Biochemist: The target is a DUF1798 domain-containing protein from Staphylococcus, possibly just one domain of it, and the starting design is a 79-residue minibinder.

Target sequence: MPNSLLDLNEQIFHRFNLAKEGRVFDFHDEIEPFVHHVDEMMLYLHDKQSQICALPYFNDHKLQQLIKLIEEVSVECHYLSTSKKLFLEKMKVIHHDLTYIQQKGGLPHV

Starting binder: MSKLKEVEFFKRKPRNNGKPRARVAFPNLGISRVGDFTEDGIFKVTVINANDDEVTVVVQVSRDELSDHYDPFRAVIEV

What does the site look like?

Structural biologist: It is mostly helical, with adjoining loops. The target offers nonpolar surface at Phe27, Ile31, Val35, Val75 and Tyr79, alongside Ser81 and the acidic Glu32, Asp39, Glu71, Glu72 and Glu76. Nothing here is measured; all structures and effects on binding are predictions. Each trial is compared with the baseline, the best design so far.

Biochemist: The first trial puts valine in place of the binder's Ile31 and alanine in place of its Pro72. How does affinity compare with the start?

Structural biologist: Ile31, on strand 3, grazes the target's Glu76, while Pro72, on strand 6, rests against the target's Phe27 and Glu32. The variant is predicted to outperform the start by far, and becomes the baseline. Both new residues keep those contacts, but the binder shifts: its Arg12 gains a salt bridge to the target's Glu71, and its Arg23 loses one to Asp39. The new seating may explain the gain, though neither substitution can be credited alone.

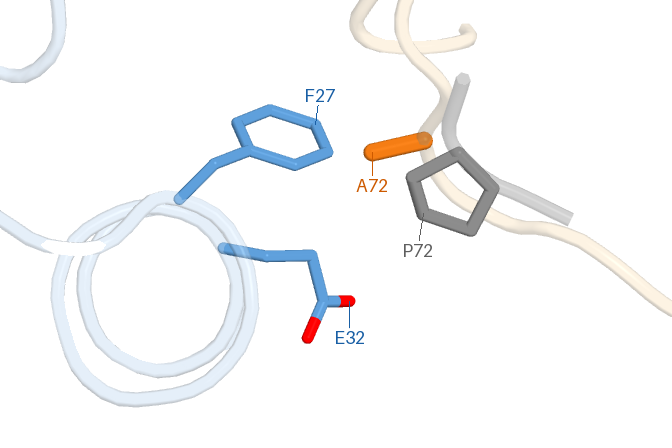
Alanine in place of Pro72, with the old side chain gray, the new one orange, and the target's Phe27 and Glu32 blue. These views use one predicted model apiece and draw its polar contacts as dashes; a bond that most other predictions lack is treated as absent in the text.

Biochemist: Does glutamate in place of Lys11 make the association less stable?

Structural biologist: Lys11, on strand 1, only brushes the target's Asp39. Yes, the modelled association becomes far less stable, so lysine stays. Glutamate finds no lasting contact, and the binder's Ser32 loses a hydrogen bond to the target's Glu76. Reversing a positive charge beside such an acidic surface probably creates repulsion.

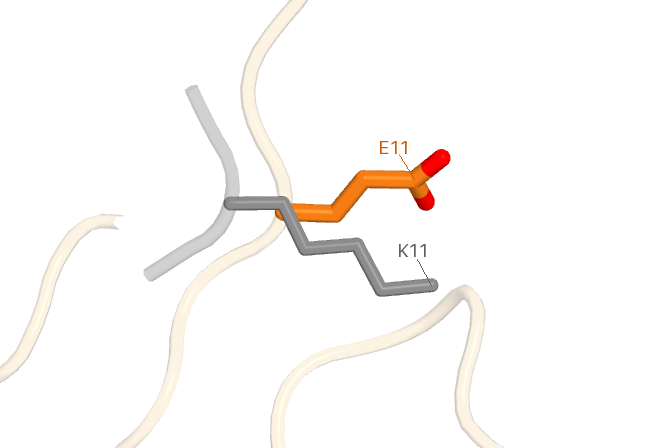
Glutamate in place of Lys11, with no target residue near enough to draw.

Biochemist: Does lysine in place of Pro14 help or hurt?

Structural biologist: Pro14 sits in a loop with no regular target contact. The substitution hurts predicted binding and is dropped. Lysine finds no partner either, while the binder's Arg23 trades the target's Glu72 and Val75 for Asp39 and the backbone of Glu71. Proline restricts the backbone, so it may hold this loop in a useful shape.

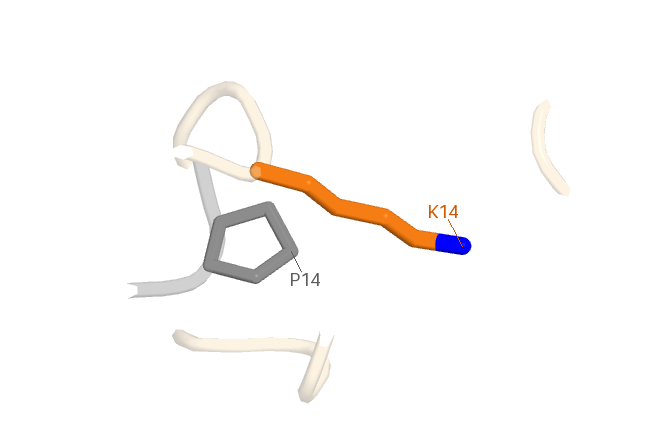
Lysine in place of Pro14, with the old binder laid onto the new pose and no target residue close enough to show.

Biochemist: With tryptophan in place of Tyr70, does the binder retain less affinity than the baseline?

Structural biologist: Tyr70 is another loop residue without a lasting target contact. Yes, the variant is predicted to retain less, so tyrosine stays. Tryptophan does not engage the target either, and the contacts leave the loss unexplained.

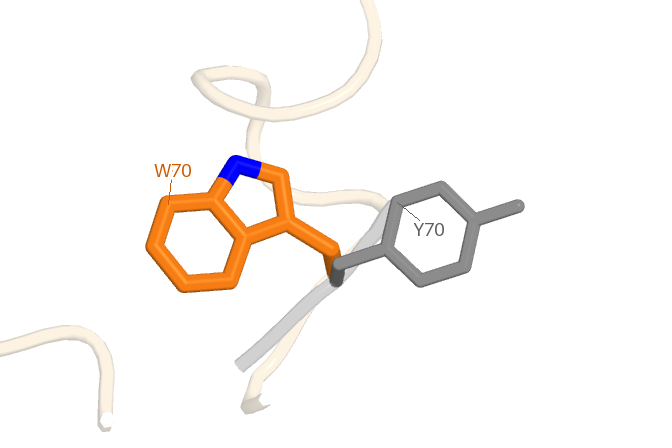
Tryptophan in place of Tyr70, with no target residue within drawing range.

Biochemist: What is the effect of isoleucine in place of Ala25?

Structural biologist: Ala25, on strand 2, lies against the target's Tyr79. Negative, and strongly so in the prediction, so alanine remains. Isoleucine reaches the target's Phe27 and Val75 as well as Tyr79, but the binder moves. Its Glu8 loses both packing and a hydrogen bond with Tyr79, and its Phe10 leaves the target's Ile31. The larger, branched side chain seems to gain contacts by displacing more valuable ones.

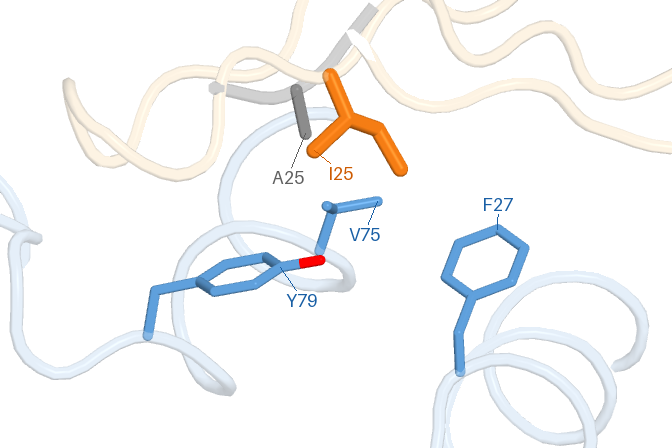
Isoleucine in place of Ala25, with the target's Phe27, Val75 and Tyr79.

Biochemist: Where does valine in place of Pro27 land relative to the baseline?

Structural biologist: This loop proline leans on the target's Tyr79, and its backbone hydrogen-bonds to the target's Ser81. The variant lands far below in predicted binding and is set aside. It cannot be placed reliably on the target, so I cannot describe new contacts. The proline ring may both fit the tyrosine and position the backbone for that bond.

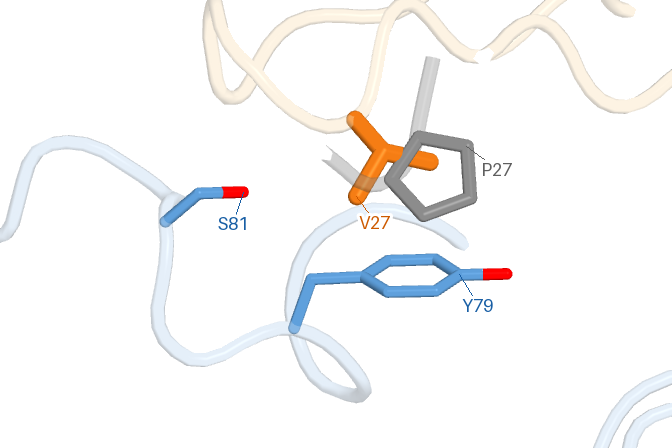
Valine in place of Pro27, with the target's Tyr79 and Ser81.

Biochemist: How does serine in place of Leu29 compare with the baseline in affinity?

Structural biologist: Leu29, in the same loop, makes glancing contact with the target's Ser81. The variant's computed affinity falls short, and leucine stays. Serine keeps that faint contact, and the binder's Arg15 gains a salt bridge to the target's Glu71, so the contacts do not explain the decline. Perhaps leucine supports the loop itself.

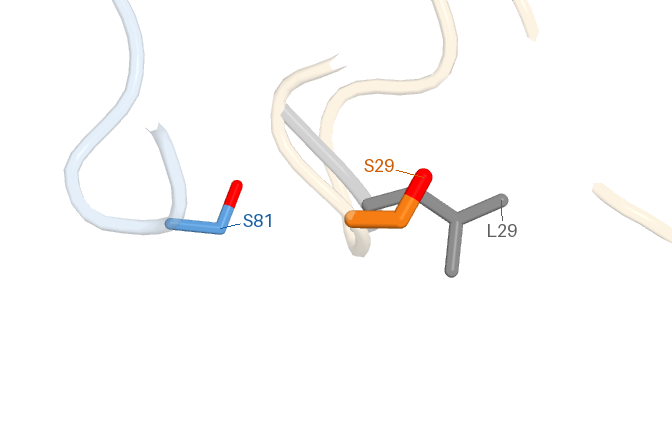
Serine in place of Leu29, with the target's Ser81.

Biochemist: Do threonine in place of Asn28 and threonine in place of Val31 together make the association less stable?

Structural biologist: Asn28, in the loop, skims the target's Ser81, and Val31, on strand 3, skims its Glu76. Yes, association is predicted to be far less stable, and neither is kept. Both light contacts persist, while the binder's Arg23 moves from the target's Glu72 toward Asp39. Threonine might strain the loop or bring unwanted polarity to the strand, but this trial cannot separate the two.

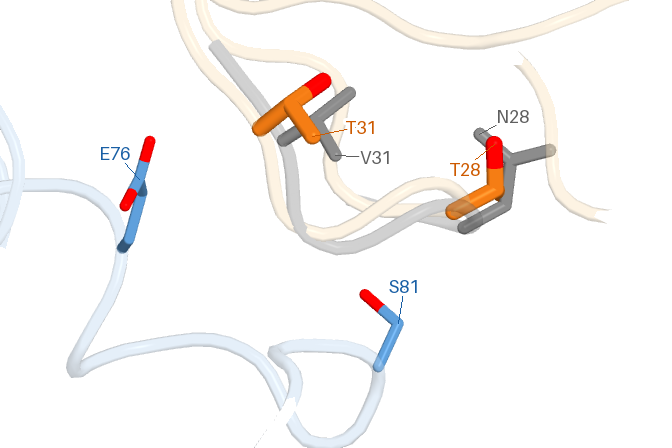
Threonines in place of Asn28 and Val31, with the target's Glu76 and Ser81.

Biochemist: Does leucine in place of Glu8 help or hurt?

Structural biologist: Glu8, on strand 1, lies against the target's Phe27 and Tyr79 and hydrogen-bonds to the latter. Leucine hurts predicted binding greatly and is discarded. It still meets both rings but cannot make the hydrogen bond, and the binder's Ala25 loses contact with Tyr79. Nonpolar contact alone appears insufficient here.

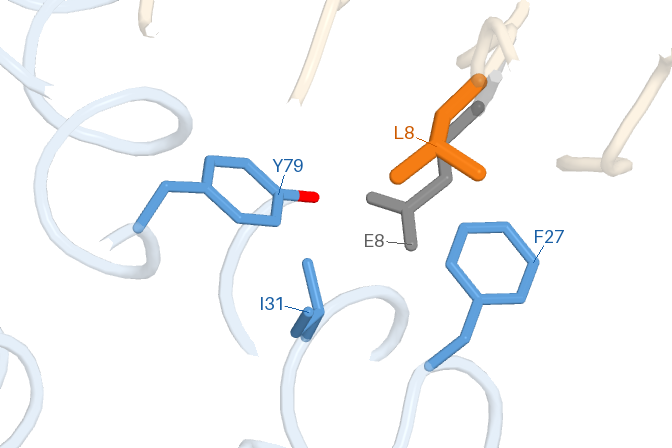
Leucine in place of Glu8, with the target's Phe27, Ile31 and Tyr79.

Biochemist: With glutamine in place of Glu8, does the binder retain less affinity?

Structural biologist: The glutamate starts with those same ring contacts and hydrogen bond. No, the variant is predicted to hold more, and it becomes the baseline. Glutamine preserves the contacts with the target's Phe27 and Tyr79, including the bond. It offers similar reach without a negative charge, which probably suits this acidic site.

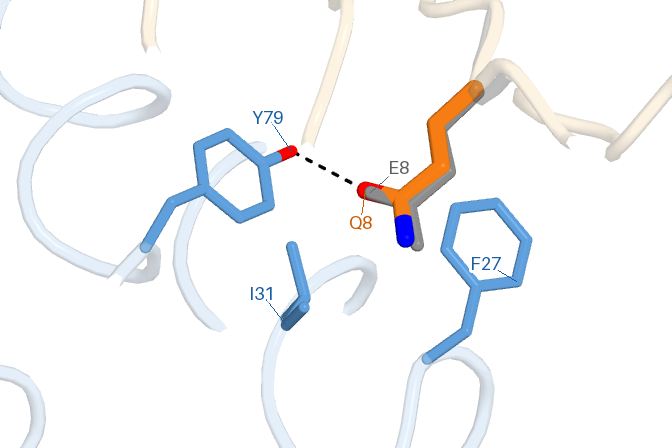
Glutamine in place of Glu8, with the target's Phe27, Ile31 and Tyr79.

Biochemist: What is the effect of alanine in place of Ser32?

Structural biologist: Ser32, on strand 3, sits against the target's Glu76 and hydrogen-bonds to it through both backbone and side chain. Negative, by a large predicted margin, so serine stays. No dependable bound arrangement emerges for the variant. Since alanine lacks only the hydroxyl, that group's bond to Glu76 is likely an important anchor.

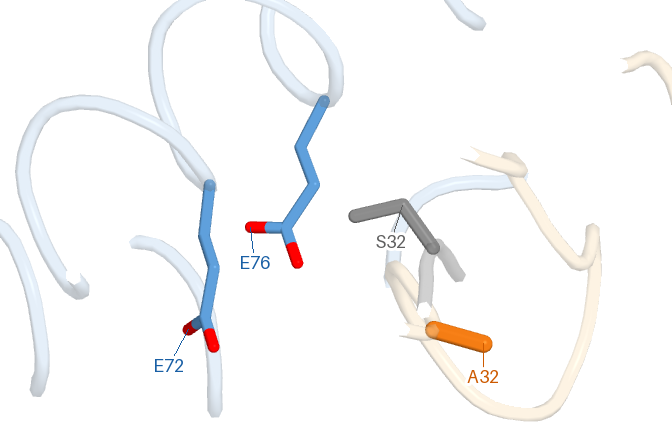
Alanine in place of Ser32, with the target's Glu72 and Glu76.

Biochemist: Where does the binder land with lysine in place of Pro14 and aspartate in place of Asn28?

Structural biologist: Of these loop residues, Pro14 has no consistent target partner, and Asn28 just reaches the target's Ser81. Predicted binding lands below the baseline, so both substitutions are dropped. Lysine stays unengaged and aspartate still grazes Ser81, but the binder's Arg12 loses its salt bridge to the target's Asp39. The lysine was already unfavorable alone, which leaves the aspartate's part unclear.

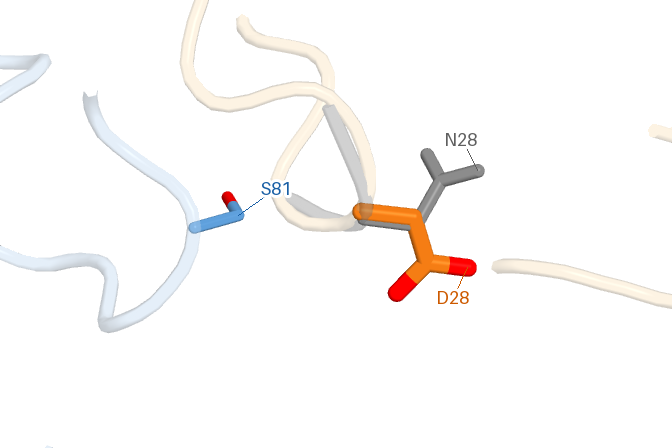
Aspartate in place of Asn28, with the target's Ser81.

Biochemist: How does affinity compare with asparagine in place of Arg12 and glycine in place of Ala72?

Structural biologist: From its loop, Arg12 forms salt bridges with the target's Asp39 and Glu71, while Ala72, on strand 6, contacts the target's Phe27 and Glu32. The variant is predicted to fall far short, and the baseline stands. Asparagine has no stable contact, and glycine exchanges the packing for a backbone hydrogen bond to Glu32. The binder's Arg74 also loses its hydrogen bond to the target's His28. Lost charge pairing, lost packing or a looser strand could each contribute, and new salt bridges from the binder's Lys13 and Arg23 apparently do not compensate.

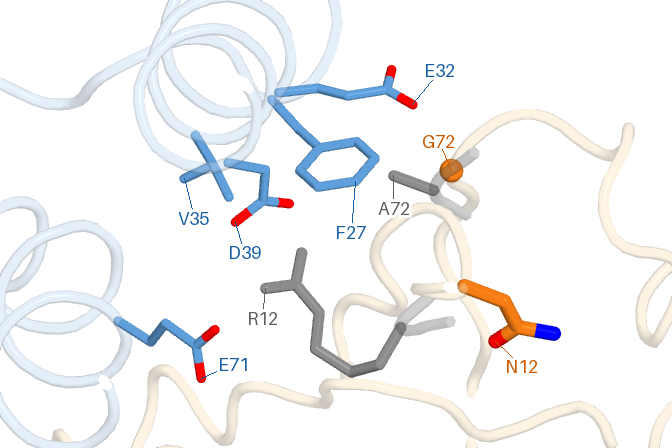
Glycine in place of Ala72 and asparagine in place of Arg12, with the target's Phe27, Glu32, Val35, Asp39 and Glu71.

Biochemist: Now that the baseline carries Gln8, does tryptophan in place of Tyr70 make the association less stable?

Structural biologist: Tyr70 still has no regular target contact from its loop. Yes, the computed association is again less stable, and tyrosine is retained. Tryptophan adds no contact, so the interface still offers no explanation.

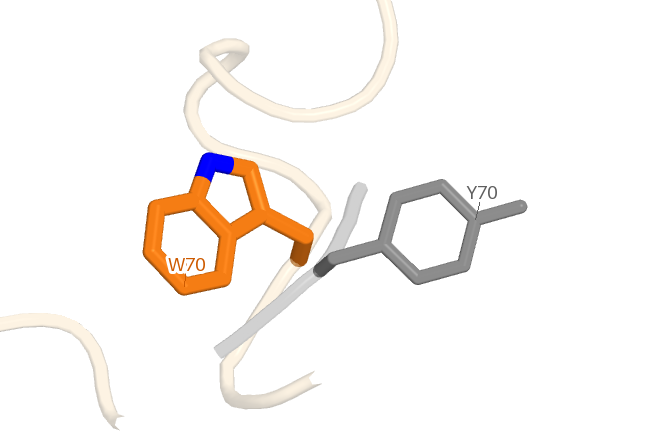
Tryptophan in place of Tyr70, with no target residue close enough to appear.

Biochemist: Does valine in place of Ile77 help or hurt?

Structural biologist: Ile77, on strand 6, makes no sustained contact with the target. Valine helps predicted binding and joins the baseline. It makes no such contact either. A slightly smaller side chain might suit the binder's own packing, but that is conjecture.

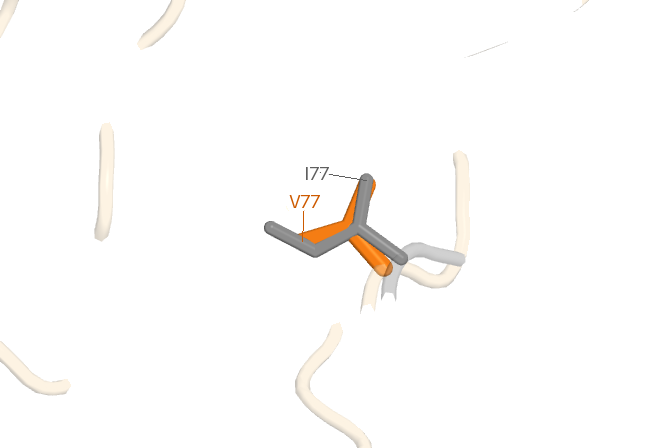
Valine in place of Ile77, with no target residue near enough to show.

Biochemist: With phenylalanine in place of Gln8, does the binder retain less affinity?

Structural biologist: Gln8 touches the target's Phe27 and Tyr79 and hydrogen-bonds to the tyrosine. Yes, the variant is expected to retain far less, so glutamine stays. Phenylalanine keeps only the Phe27 contact. Like leucine, it cannot supply the hydrogen bond that glutamate and glutamine make, which suggests that this position needs a polar tip.

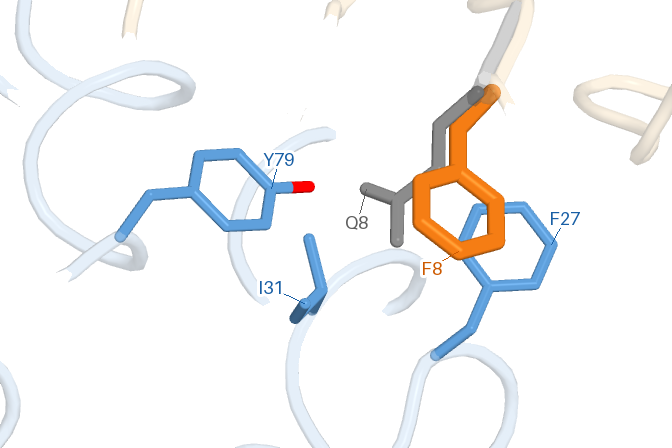
Phenylalanine in place of Gln8, with the target's Phe27, Ile31 and Tyr79.

Biochemist: Which design is best overall?

Structural biologist: The one with glutamine in place of Glu8, valine in place of Ile31, alanine in place of Pro72 and valine in place of Ile77. Its predicted binding is far better than the start's, and its interface is modelled with confidence.

Final binder: MSKLKEVQFFKRKPRNNGKPRARVAFPNLGVSRVGDFTEDGIFKVTVINANDDEVTVVVQVSRDELSDHYDAFRAVVEV

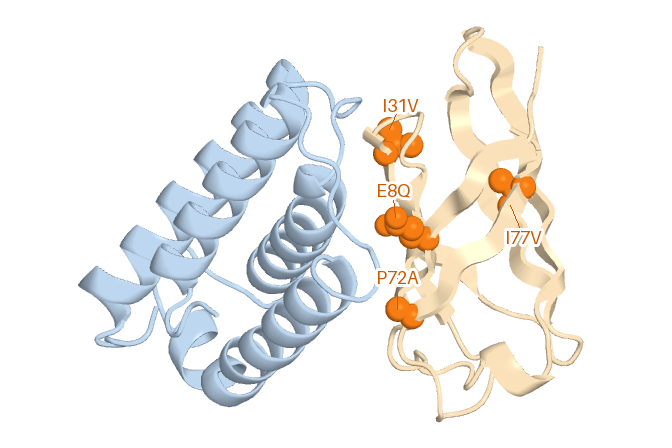
The whole final complex, with the target pale blue, the binder pale orange and the side chains that differ from the start as orange spheres.

Biochemist: So what does this target want from a binder?

Structural biologist: Around the target's Phe27 and Tyr79, the predictions favor a neutral hydrogen-bonding side chain at binder position 8, a small one at 25 and proline at 27. The binder's Phe10 covers the neighboring nonpolar patch, though no trial varies it, and the backbones of its Pro27 and Gly30 bond to the target's Ser81. Along the acidic surface, the predictions favor a serine hydroxyl at binder position 32 for Glu76, and probably arginine at 12 for Asp39 and Glu71, although that arginine is only replaced as part of a pair. The binder's Val31 and Ala72 are favored together, and away from the interface so are its Pro14, Tyr70 and Val77 individually.

The predictions argue against negative charge at binder positions 8 and 11, purely nonpolar side chains at 8, bulk at 25 and serine at 29. They also caution against chasing single contacts: the salt bridge from the binder's Arg23 to the target's Asp39 returns in several variants predicted to bind worse, whereas in the best design that arginine lies against the target's Glu72 and Val75.